# Substitutions in a minibinder against a *Nocardioides daphniae* oxidoreductase

The target is an NADPH-dependent oxidoreductase from *Nocardioides daphniae*, possibly a single domain of it: MKIGYLVGSLSSISINRATFEAVRKNAPEGVEITEISIADLPLYSQDHDHDFPEVARQLKSAIEAADAVVVATPTFNDSFSGVAKNAIDWASRPWGQHSFNGKPVAVAGSSIAPHGGTPGTTAMAAVLAFGEAKVLETPST

The starting design is a 68-residue minibinder: MKKKYEFDVGPAIISIEIKGNILILEFRAKEDGVFDDKEVKKKLEEKLKEAAKIAIDFLIKKKEKANQ

The predicted pose of the binder on its target:
Amino acid sequence: MKIGYLVGSLSSISINRATFEAVRKNAPEGVEITEISIADLPLYSQDHDHDFPEVARQLKSAIEAADAVVVATPTFNDSFSGVAKNAIDWASRPWGQHSFNGKPVAVAGSSIAPHGGTPGTTAMAAVLAFGEAKVLETPST
Amino acid sequence: MKKKYEFDVGPAIISIEIKGNILILEFRAKEDGVFDDKEVKKKLEEKLKEAAKIAIDFLIKKKEKANQ
């Protein structure tokens, strides 16, 4: 089983990165855990929907090739990180090709905050659940 | 499968909760630098292995249902 692990923080001292490394090192037999990198993603713009950056194409391919994906995010401002959302935005485009559609997902959060990352993980879970349930619409909408 | 799991490992709490179709894994450190101490890190990694097995089993079951 191949699991893609998206670390929604760019900081080298991130607890979320440390948690990813620990989970990967301790993966059960027969399970391969591979990072889905977001470090080089530009900010998403619809201007690129017909001219996707290579790194965004690689992101989509990694998500689509995985059997399941873990999305990790800290809690910033009672929500998920901006870099995590940017990755989801790229993965949802082009219109009608949402890479998370039908994808088994889990959400992970690591923090030292009193709420244990719950606001960020709860909000990210809602974003991923919305993407799974979205029916394709015409490009004009 | 249980809807909620919690592992208190002293300097951190690891929890799993299944909300609808999505599993949420949380790692809550009670202080900074919980991965810096070798002995503490080893204990945390052992419990993360248990939590990861639960989360992976959930994802496998979801993958199997998606293939039906």

The site centres on a target strand running from V105 to A113, flanked by helices carrying I15 to N26 and G117 to E132. The binder's third strand pairs with this strand through backbone hydrogen bonds, while its helix lies across the neighbouring surface. All structures and binding outcomes described here come from computational prediction, not from measurement. Each step modifies the current lead, meaning the best design so far, and is judged against it.

## 1. Positions 26 and 32

Changing E to Q at position 26 and D to E at position 32 is expected to enhance affinity. On the binder's third strand, Q26 keeps a hydrogen bond to target T121 but exchanges the bonds to T118 for one to the G117 backbone. In the following loop, the longer E32 rests against target I112, which D32 only grazes. Either change could be responsible, and both enter the current lead.

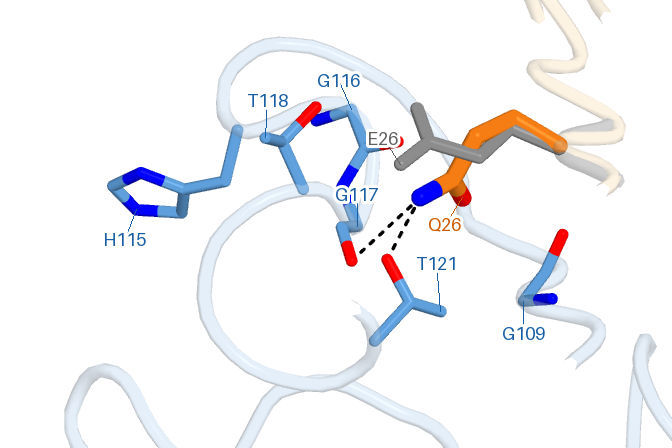
E to Q at position 26 near target G117, T118 and T121, with the old side chain gray, the new one orange and target residues blue. Each close-up shows one of several predicted models, with close polar atoms joined by dashes; only those that persist from model to model count as bonds in the text.

## 2. Positions 4 and 35

With K to H at position 4 and F to M at position 35, the design is predicted to bind worse. Position 4, on the first strand, makes no lasting target contact with either residue. The binder's loop residue F35 lies against target A18, a contact that the more flexible methionine fails to hold, which may explain the decline. Neither substitution is kept.

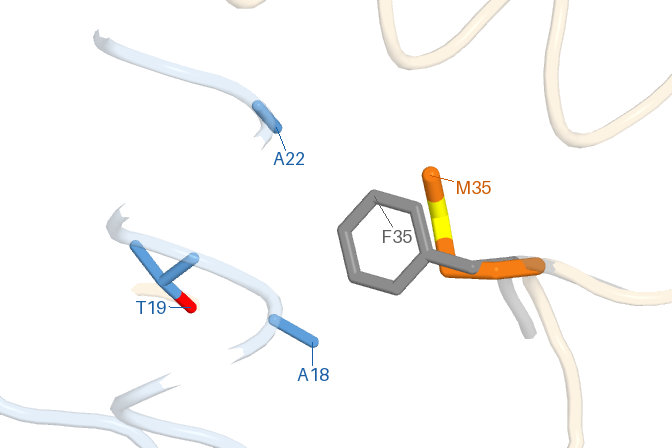
F to M at position 35, beside target A18, T19 and A22.

## 3. Positions 29 and 30

The combination of A to V at position 29 and K to F at position 30 is expected to hurt. At the end of the pairing strand, V29 retains the backbone bonds to target S111 and A113 and adds contact with I15 and I112, while the binder's F30 newly reaches target P114. However, binder Q26 loses its bond to target G117. The added bulk may shift the strand, and the pair is dropped.

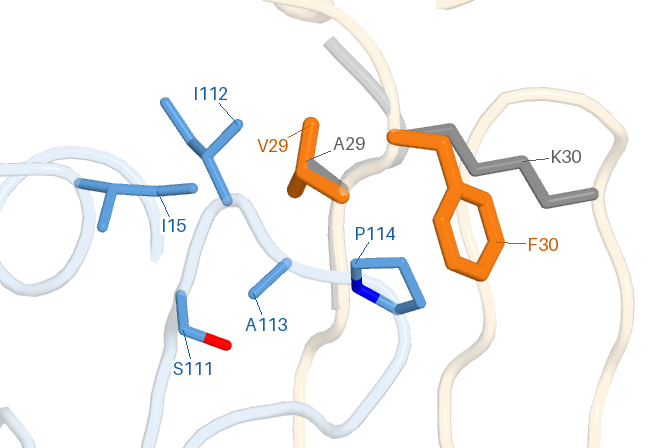
A to V at position 29 and K to F at position 30, with target I15, I112 and P114.

## 4. Positions 45 and 62

E to K at position 45, together with K to L at position 62, is predicted to be severely damaging. Both original helix residues form salt bridges, binder E45 with target K25 and binder K62 with target E132. K45 has no stable contact, and L62 touches target L136 instead of P104 and E132. Losing complementary charges along the helix is a likely cause. The current lead stands.

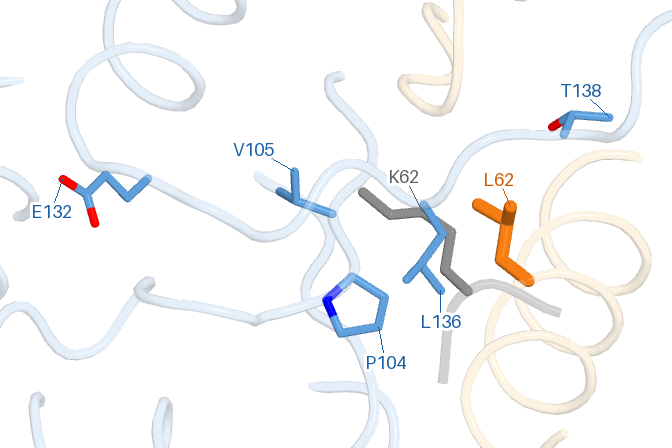
K to L at position 62, near target P104, E132 and L136.

## 5. Positions 45 and 59

Pairing E to K at position 45 with L to A at position 59 is expected to reduce affinity sharply. The salt bridge to target K25 again disappears. Further along the helix, L59 fits against target A68, P104, V105 and A106, of which the short alanine reaches only P104. Binder Q26 also loses contacts with target G117 and T121. Lost charge pairing and lost hydrophobic burial could both contribute, and the variant is discarded.

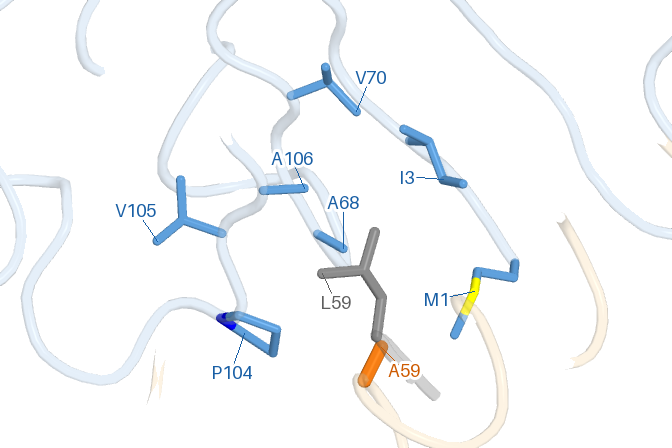
L to A at position 59, among target A68, P104, V105 and A106.

## 6. Positions 23 and 35

A design carrying L to F at position 23 and F to M at position 35 is predicted to bind far worse. In the current lead, the binder's L23 touches target A106 and bonds to the V107 backbone, and its F35 covers target A18. The variant has no reliably modelled bound arrangement, so its contacts cannot explain the result. It is not retained.

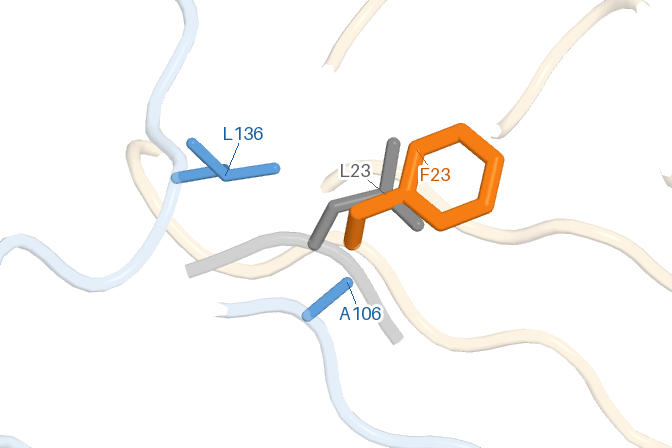
L to F at position 23, with target A106 and L136.

## 7. Positions 25 and 45

L to I at position 25 and E to Q at position 45 are together expected to hurt considerably. Binder I25 preserves the backbone bonds to target V107 and G109 and the contact with A108, though binder I24 loses touch with target T121. Neutral Q45 gives up the salt bridge with target K25 and the contact with A22. This suggests that the negative charge matters, although the branched isoleucine may share the cost. Both are set aside.

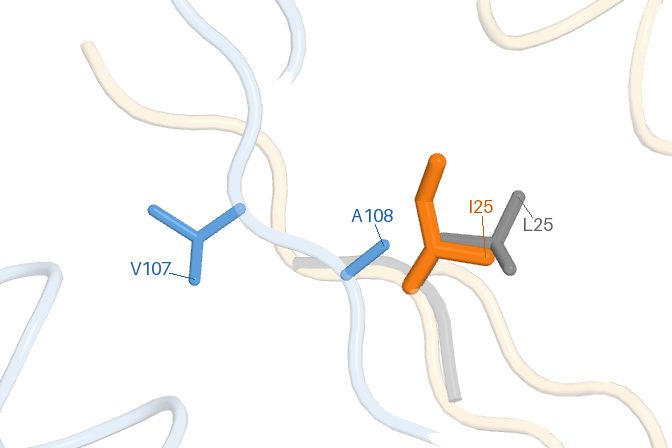
L to I at position 25, against target V107 and A108.

## 8. Positions 26 and 28

Introducing Q to D at position 26 and R to D at position 28 is predicted to be tolerated, with little net change. D26 bonds to target T118 and T121 and releases G117. Where R28 simply leans on target G116, D28 accepts hydrogen bonds from S111 and the G117 backbone. Gains and losses may cancel, and the current lead stays.

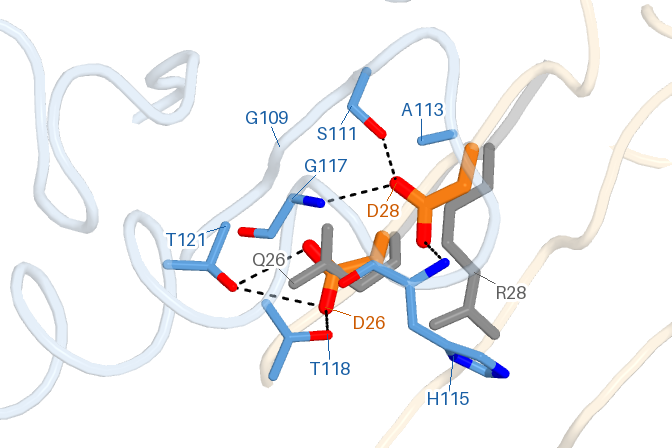
Q to D at position 26 and R to D at position 28, near target S111, G117, T118 and T121.

## 9. Positions 29 and 31

Predicted binding is essentially unchanged by A to S at position 29 and E to F at position 31. The small S29 keeps the backbone bond to target S111, though not the one to A113. Loop position 31 only brushes target I112 with either side chain, so the ring apparently finds little surface to bury. Neither is adopted.

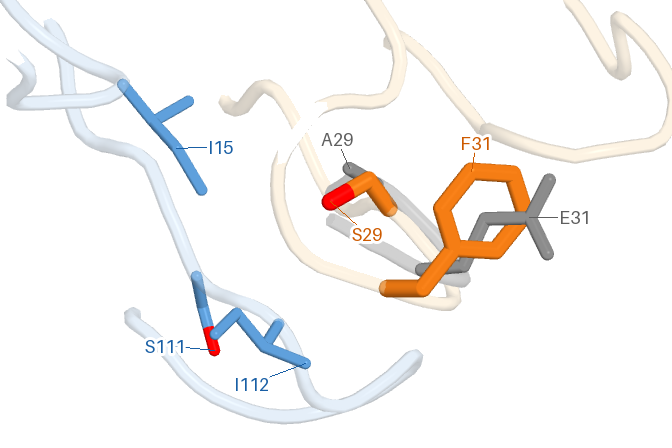
A to S at position 29 and E to F at position 31, with target I15, S111 and I112.

## 10. Positions 28 and 52

R to D at position 28, combined with A to S at position 52, is predicted to be advantageous. D28 again bonds to target S111 and the G117 backbone, a setting suited to a short carboxylate. Binder Q26 gains a bond to the backbone of target G109, and in the helix S52 sits more firmly against target V23 than alanine does. The contrast with step 8 could reflect either Q26 or S52. Both substitutions join the current lead.

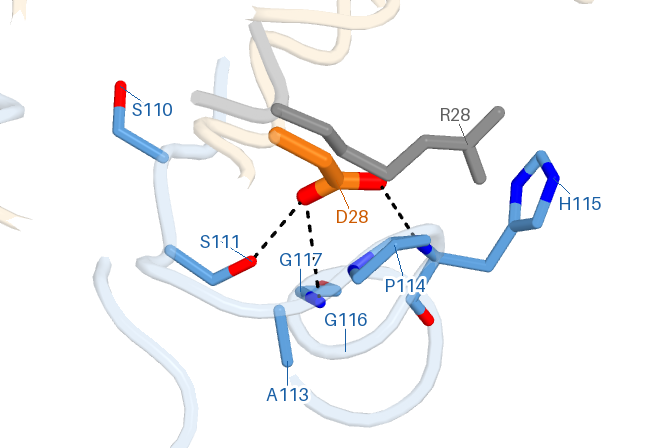
R to D at position 28, beside target S111, G116 and G117.

## 11. Positions 26 and 29

Affinity is expected to fall with Q to E at position 26 and A to V at position 29. E26 keeps a bond to target T121 but turns from G109 and G117 toward T118. V29 adds contact with target I112 while holding its backbone bonds. As in step 3, valine's extra contact brings no net benefit, though the glutamate may also be at fault. The pair is not carried forward.

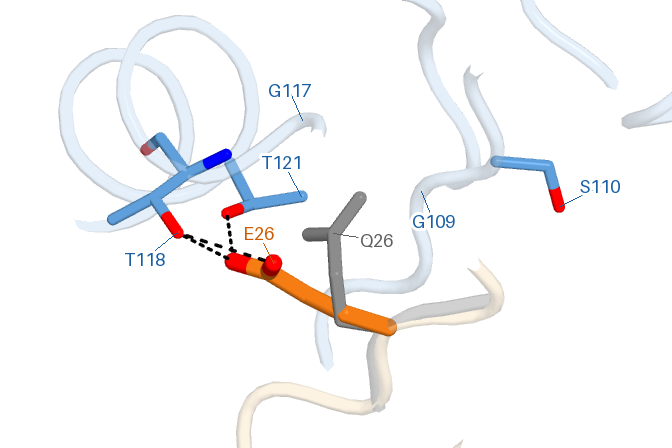
Q to E at position 26, among target G109, G117, T118 and T121.

## 12. Positions 22 and 29

The variant with I to L at position 22 and A to I at position 29 is predicted to bind worse. At the start of the pairing strand, L22 keeps target V105, A125 and A129 but loses L128. I29 reaches target I15 and I112 yet lacks the backbone bond to A113. Binder Q26 and D28 also lose their bonds to target G109 and S111, respectively, suggesting that bulk at position 29 disturbs its neighbours. The current lead is unchanged.

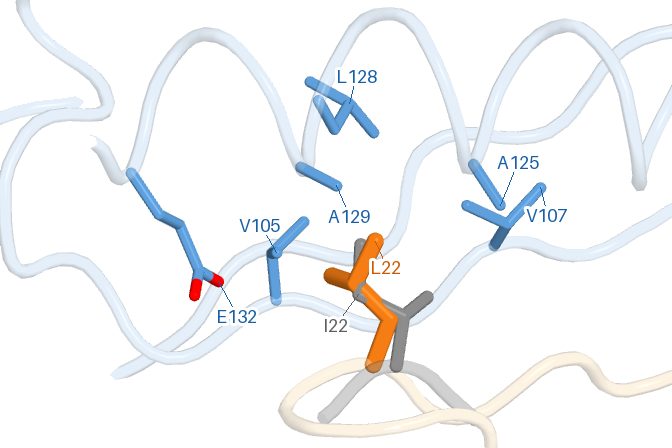
I to L at position 22, near target V105, A125, L128 and A129.

## 13. Positions 27 and 56

F to L at position 27 and I to F at position 56 are jointly expected to help. L27 maintains the backbone bonds to target G109 and S111, and its side chain meets S110 instead of I15. On the helix, F56 keeps the contacts with target I3, P28 and V31 and extends to V23 and I33. The ring plausibly fills this hydrophobic pocket more completely, although its effect is not isolated. This design becomes the current lead.

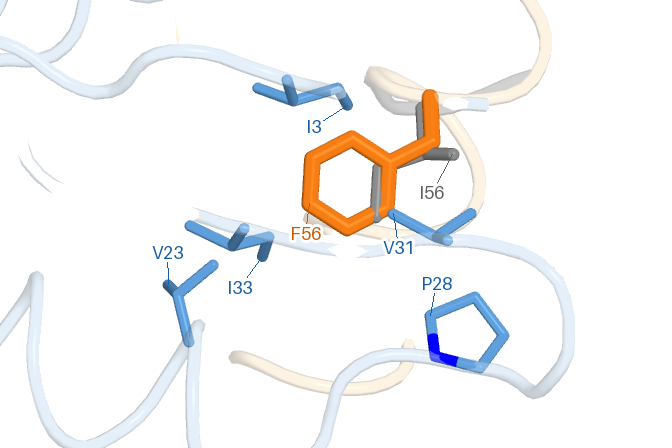
I to F at position 56, surrounded by target I3, V23, P28, V31 and I33.

## 14. Positions 27 and 29

Making L to F at position 27 along with A to V at position 29 is expected to reduce affinity. F27 adds contact with target T19 and a hydrogen bond to S110, and V29 touches target I15 and I112. Meanwhile, binder L48 and S52 lose contact with target T19 and V23, respectively, and binder K41 approaches the like-charged target K25. Larger strand residues may displace the helix. Neither is kept.

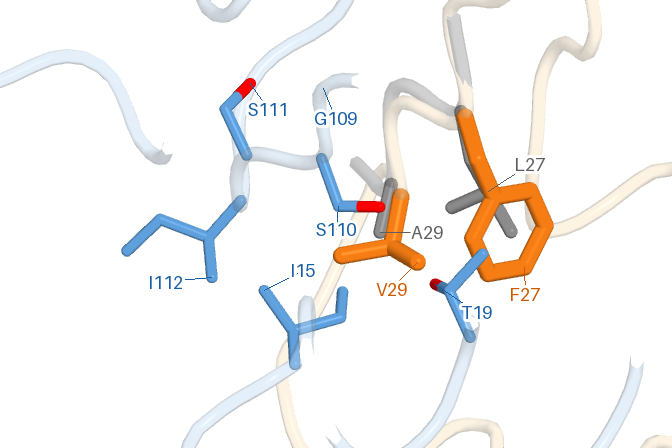
L to F at position 27 and A to V at position 29, with target I15, T19, S110 and I112.

## 15. Positions 22 and 27

I to L at position 22 with L to F at position 27 is predicted to be damaging. L22 exchanges target A129 for V105, and F27 adds target I15. The binder also loses the hydrogen bonds from its K19 to target T122 and from its Q26 to target G109. These polar losses may outweigh the added packing, and the current lead remains.

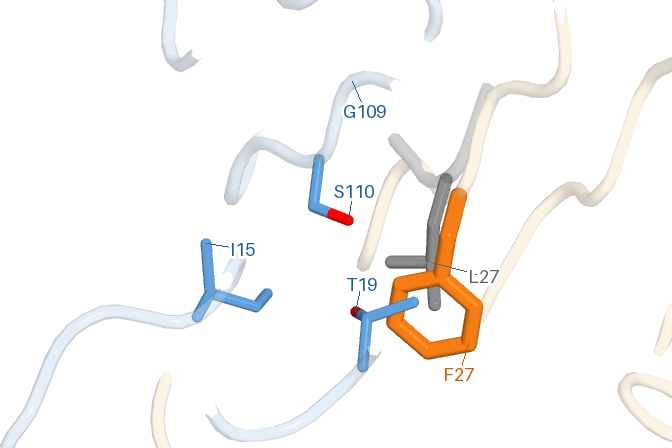
L to F at position 27, near target I15, T19, G109 and S110.

## 16. Positions 26 and 44

Q to E at position 26 and L to I at position 44 leave predicted affinity about where it is. E26 bonds to target T118 and T121, giving up G109 and G117, while helix position 44 has no persistent target contact before or after. Glutamate thus seems a workable alternative, which points toward V29 as the liability in step 11. The variant is not adopted.

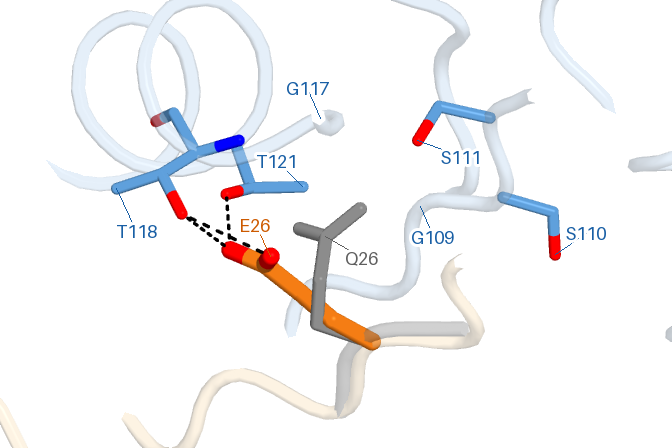
Q to E at position 26, shown with target G109, G117, T118 and T121.

## 17. Positions 22 and 27

I to W at position 22 and L to H at position 27 are expected to reduce affinity greatly. In the current lead, binder I22 lies against target A125 and A129, and binder L27 against target S110. The variant cannot be placed on the target with confidence, so crowding by tryptophan or poor burial of histidine remains conjecture. Both are discarded.

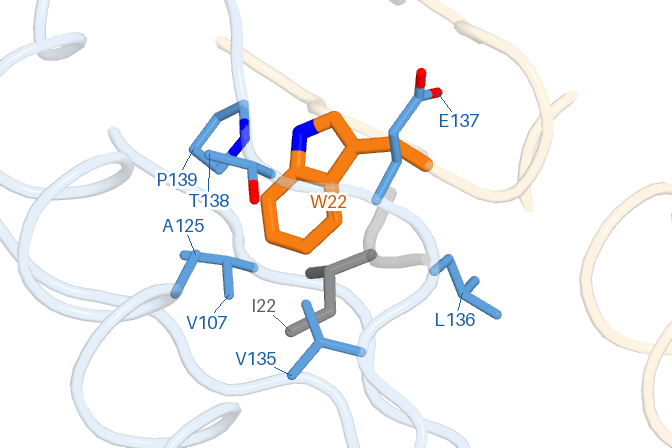
I to W at position 22, near target V107, A125 and L136.

## 18. Positions 23 and 48

With L to F at position 23 and L to H at position 48, the design is predicted to bind much worse. F23 retains leucine's contacts with target A106 and V107. Helix residue L48 nestles against target T19 and V23, which the more polar histidine hardly reaches, and binder F35 and S52 lose their contacts with the same target helix. Loosened helix packing is a plausible cause, though F23 also accompanies the large decline in step 6. The current lead stands.

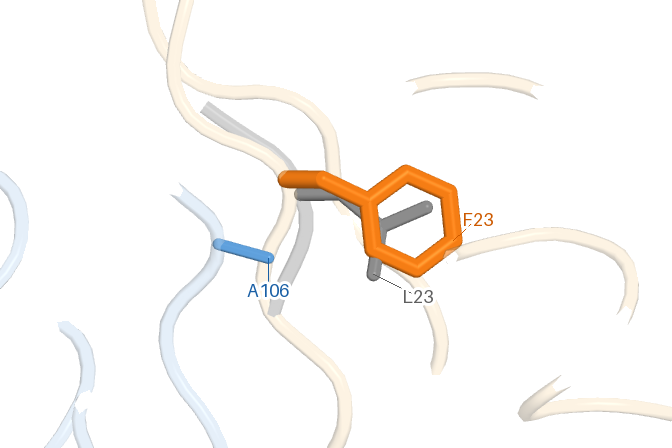
L to F at position 23, beside target A106.

## 19. Positions 48 and 58

L to Y at position 48 and F to Y at position 58 are predicted to be strongly damaging. Y48 still touches target T19 and V23, but binder S52 and L27 lose contact with target V23 and S110, respectively. Y58 forfeits a marginal contact with target V105. As with histidine, a polar ring at position 48 may fit poorly between the helices. Neither substitution is retained.

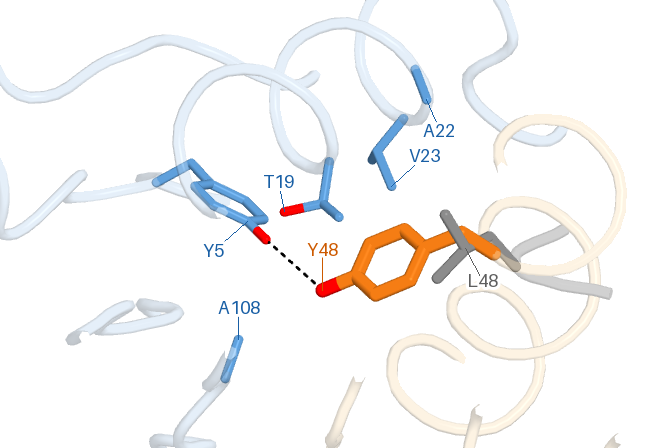
L to Y at position 48, near target T19, A22 and V23.

## What the target wants from a binder

The best design is the lead from step 13, which carries Q26, L27, D28, E32, S52 and F56 and is predicted to bind far better than the starting design, with a confidently modelled interface.

Its sequence is: MKKKYEFDVGPAIISIEIKGNILILQLDAKEEGVFDDKEVKKKLEEKLKEASKIAFDFLIKKKEKANQ

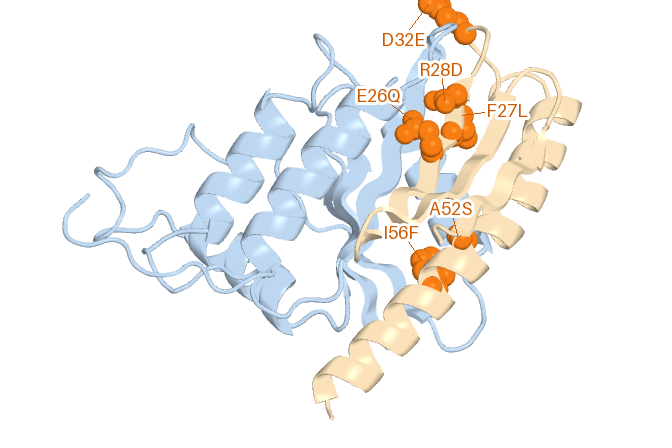
The final complex, with the target pale blue, the binder pale orange and side chains that differ from the start as orange spheres.

Because substitutions come in pairs, preferences at single positions are inferences. The predictions favor a binder strand whose positions 23, 25, 27 and 29 bond to the target backbone from V107 to A113. They favor aliphatic side chains here, namely I22, L23, L25 and L27, and a small residue at 29. Binder position 26 accommodates an amide or acid that bonds to target T121, while aspartate at 28 suits target S111 and G117.

On the binder's helix, the favored pattern is leucine at 48 and 59, a small residue at 52, and phenylalanine at 56 in the pocket around target I3, V23 and V31. Binder E45, K62 and K63 complement target K25, E132 and D67, respectively, and the loop's F35 covers target I15 and A18.

The predictions argue against removing the acid at 45, shortening L59, replacing F35 with methionine, placing β-branched residues at 29, or introducing rings at 22, 23, 27 or 48. Added hydrophobic contact appears useful on this target only where it leaves the strand's hydrogen bonds and the helix's packing intact.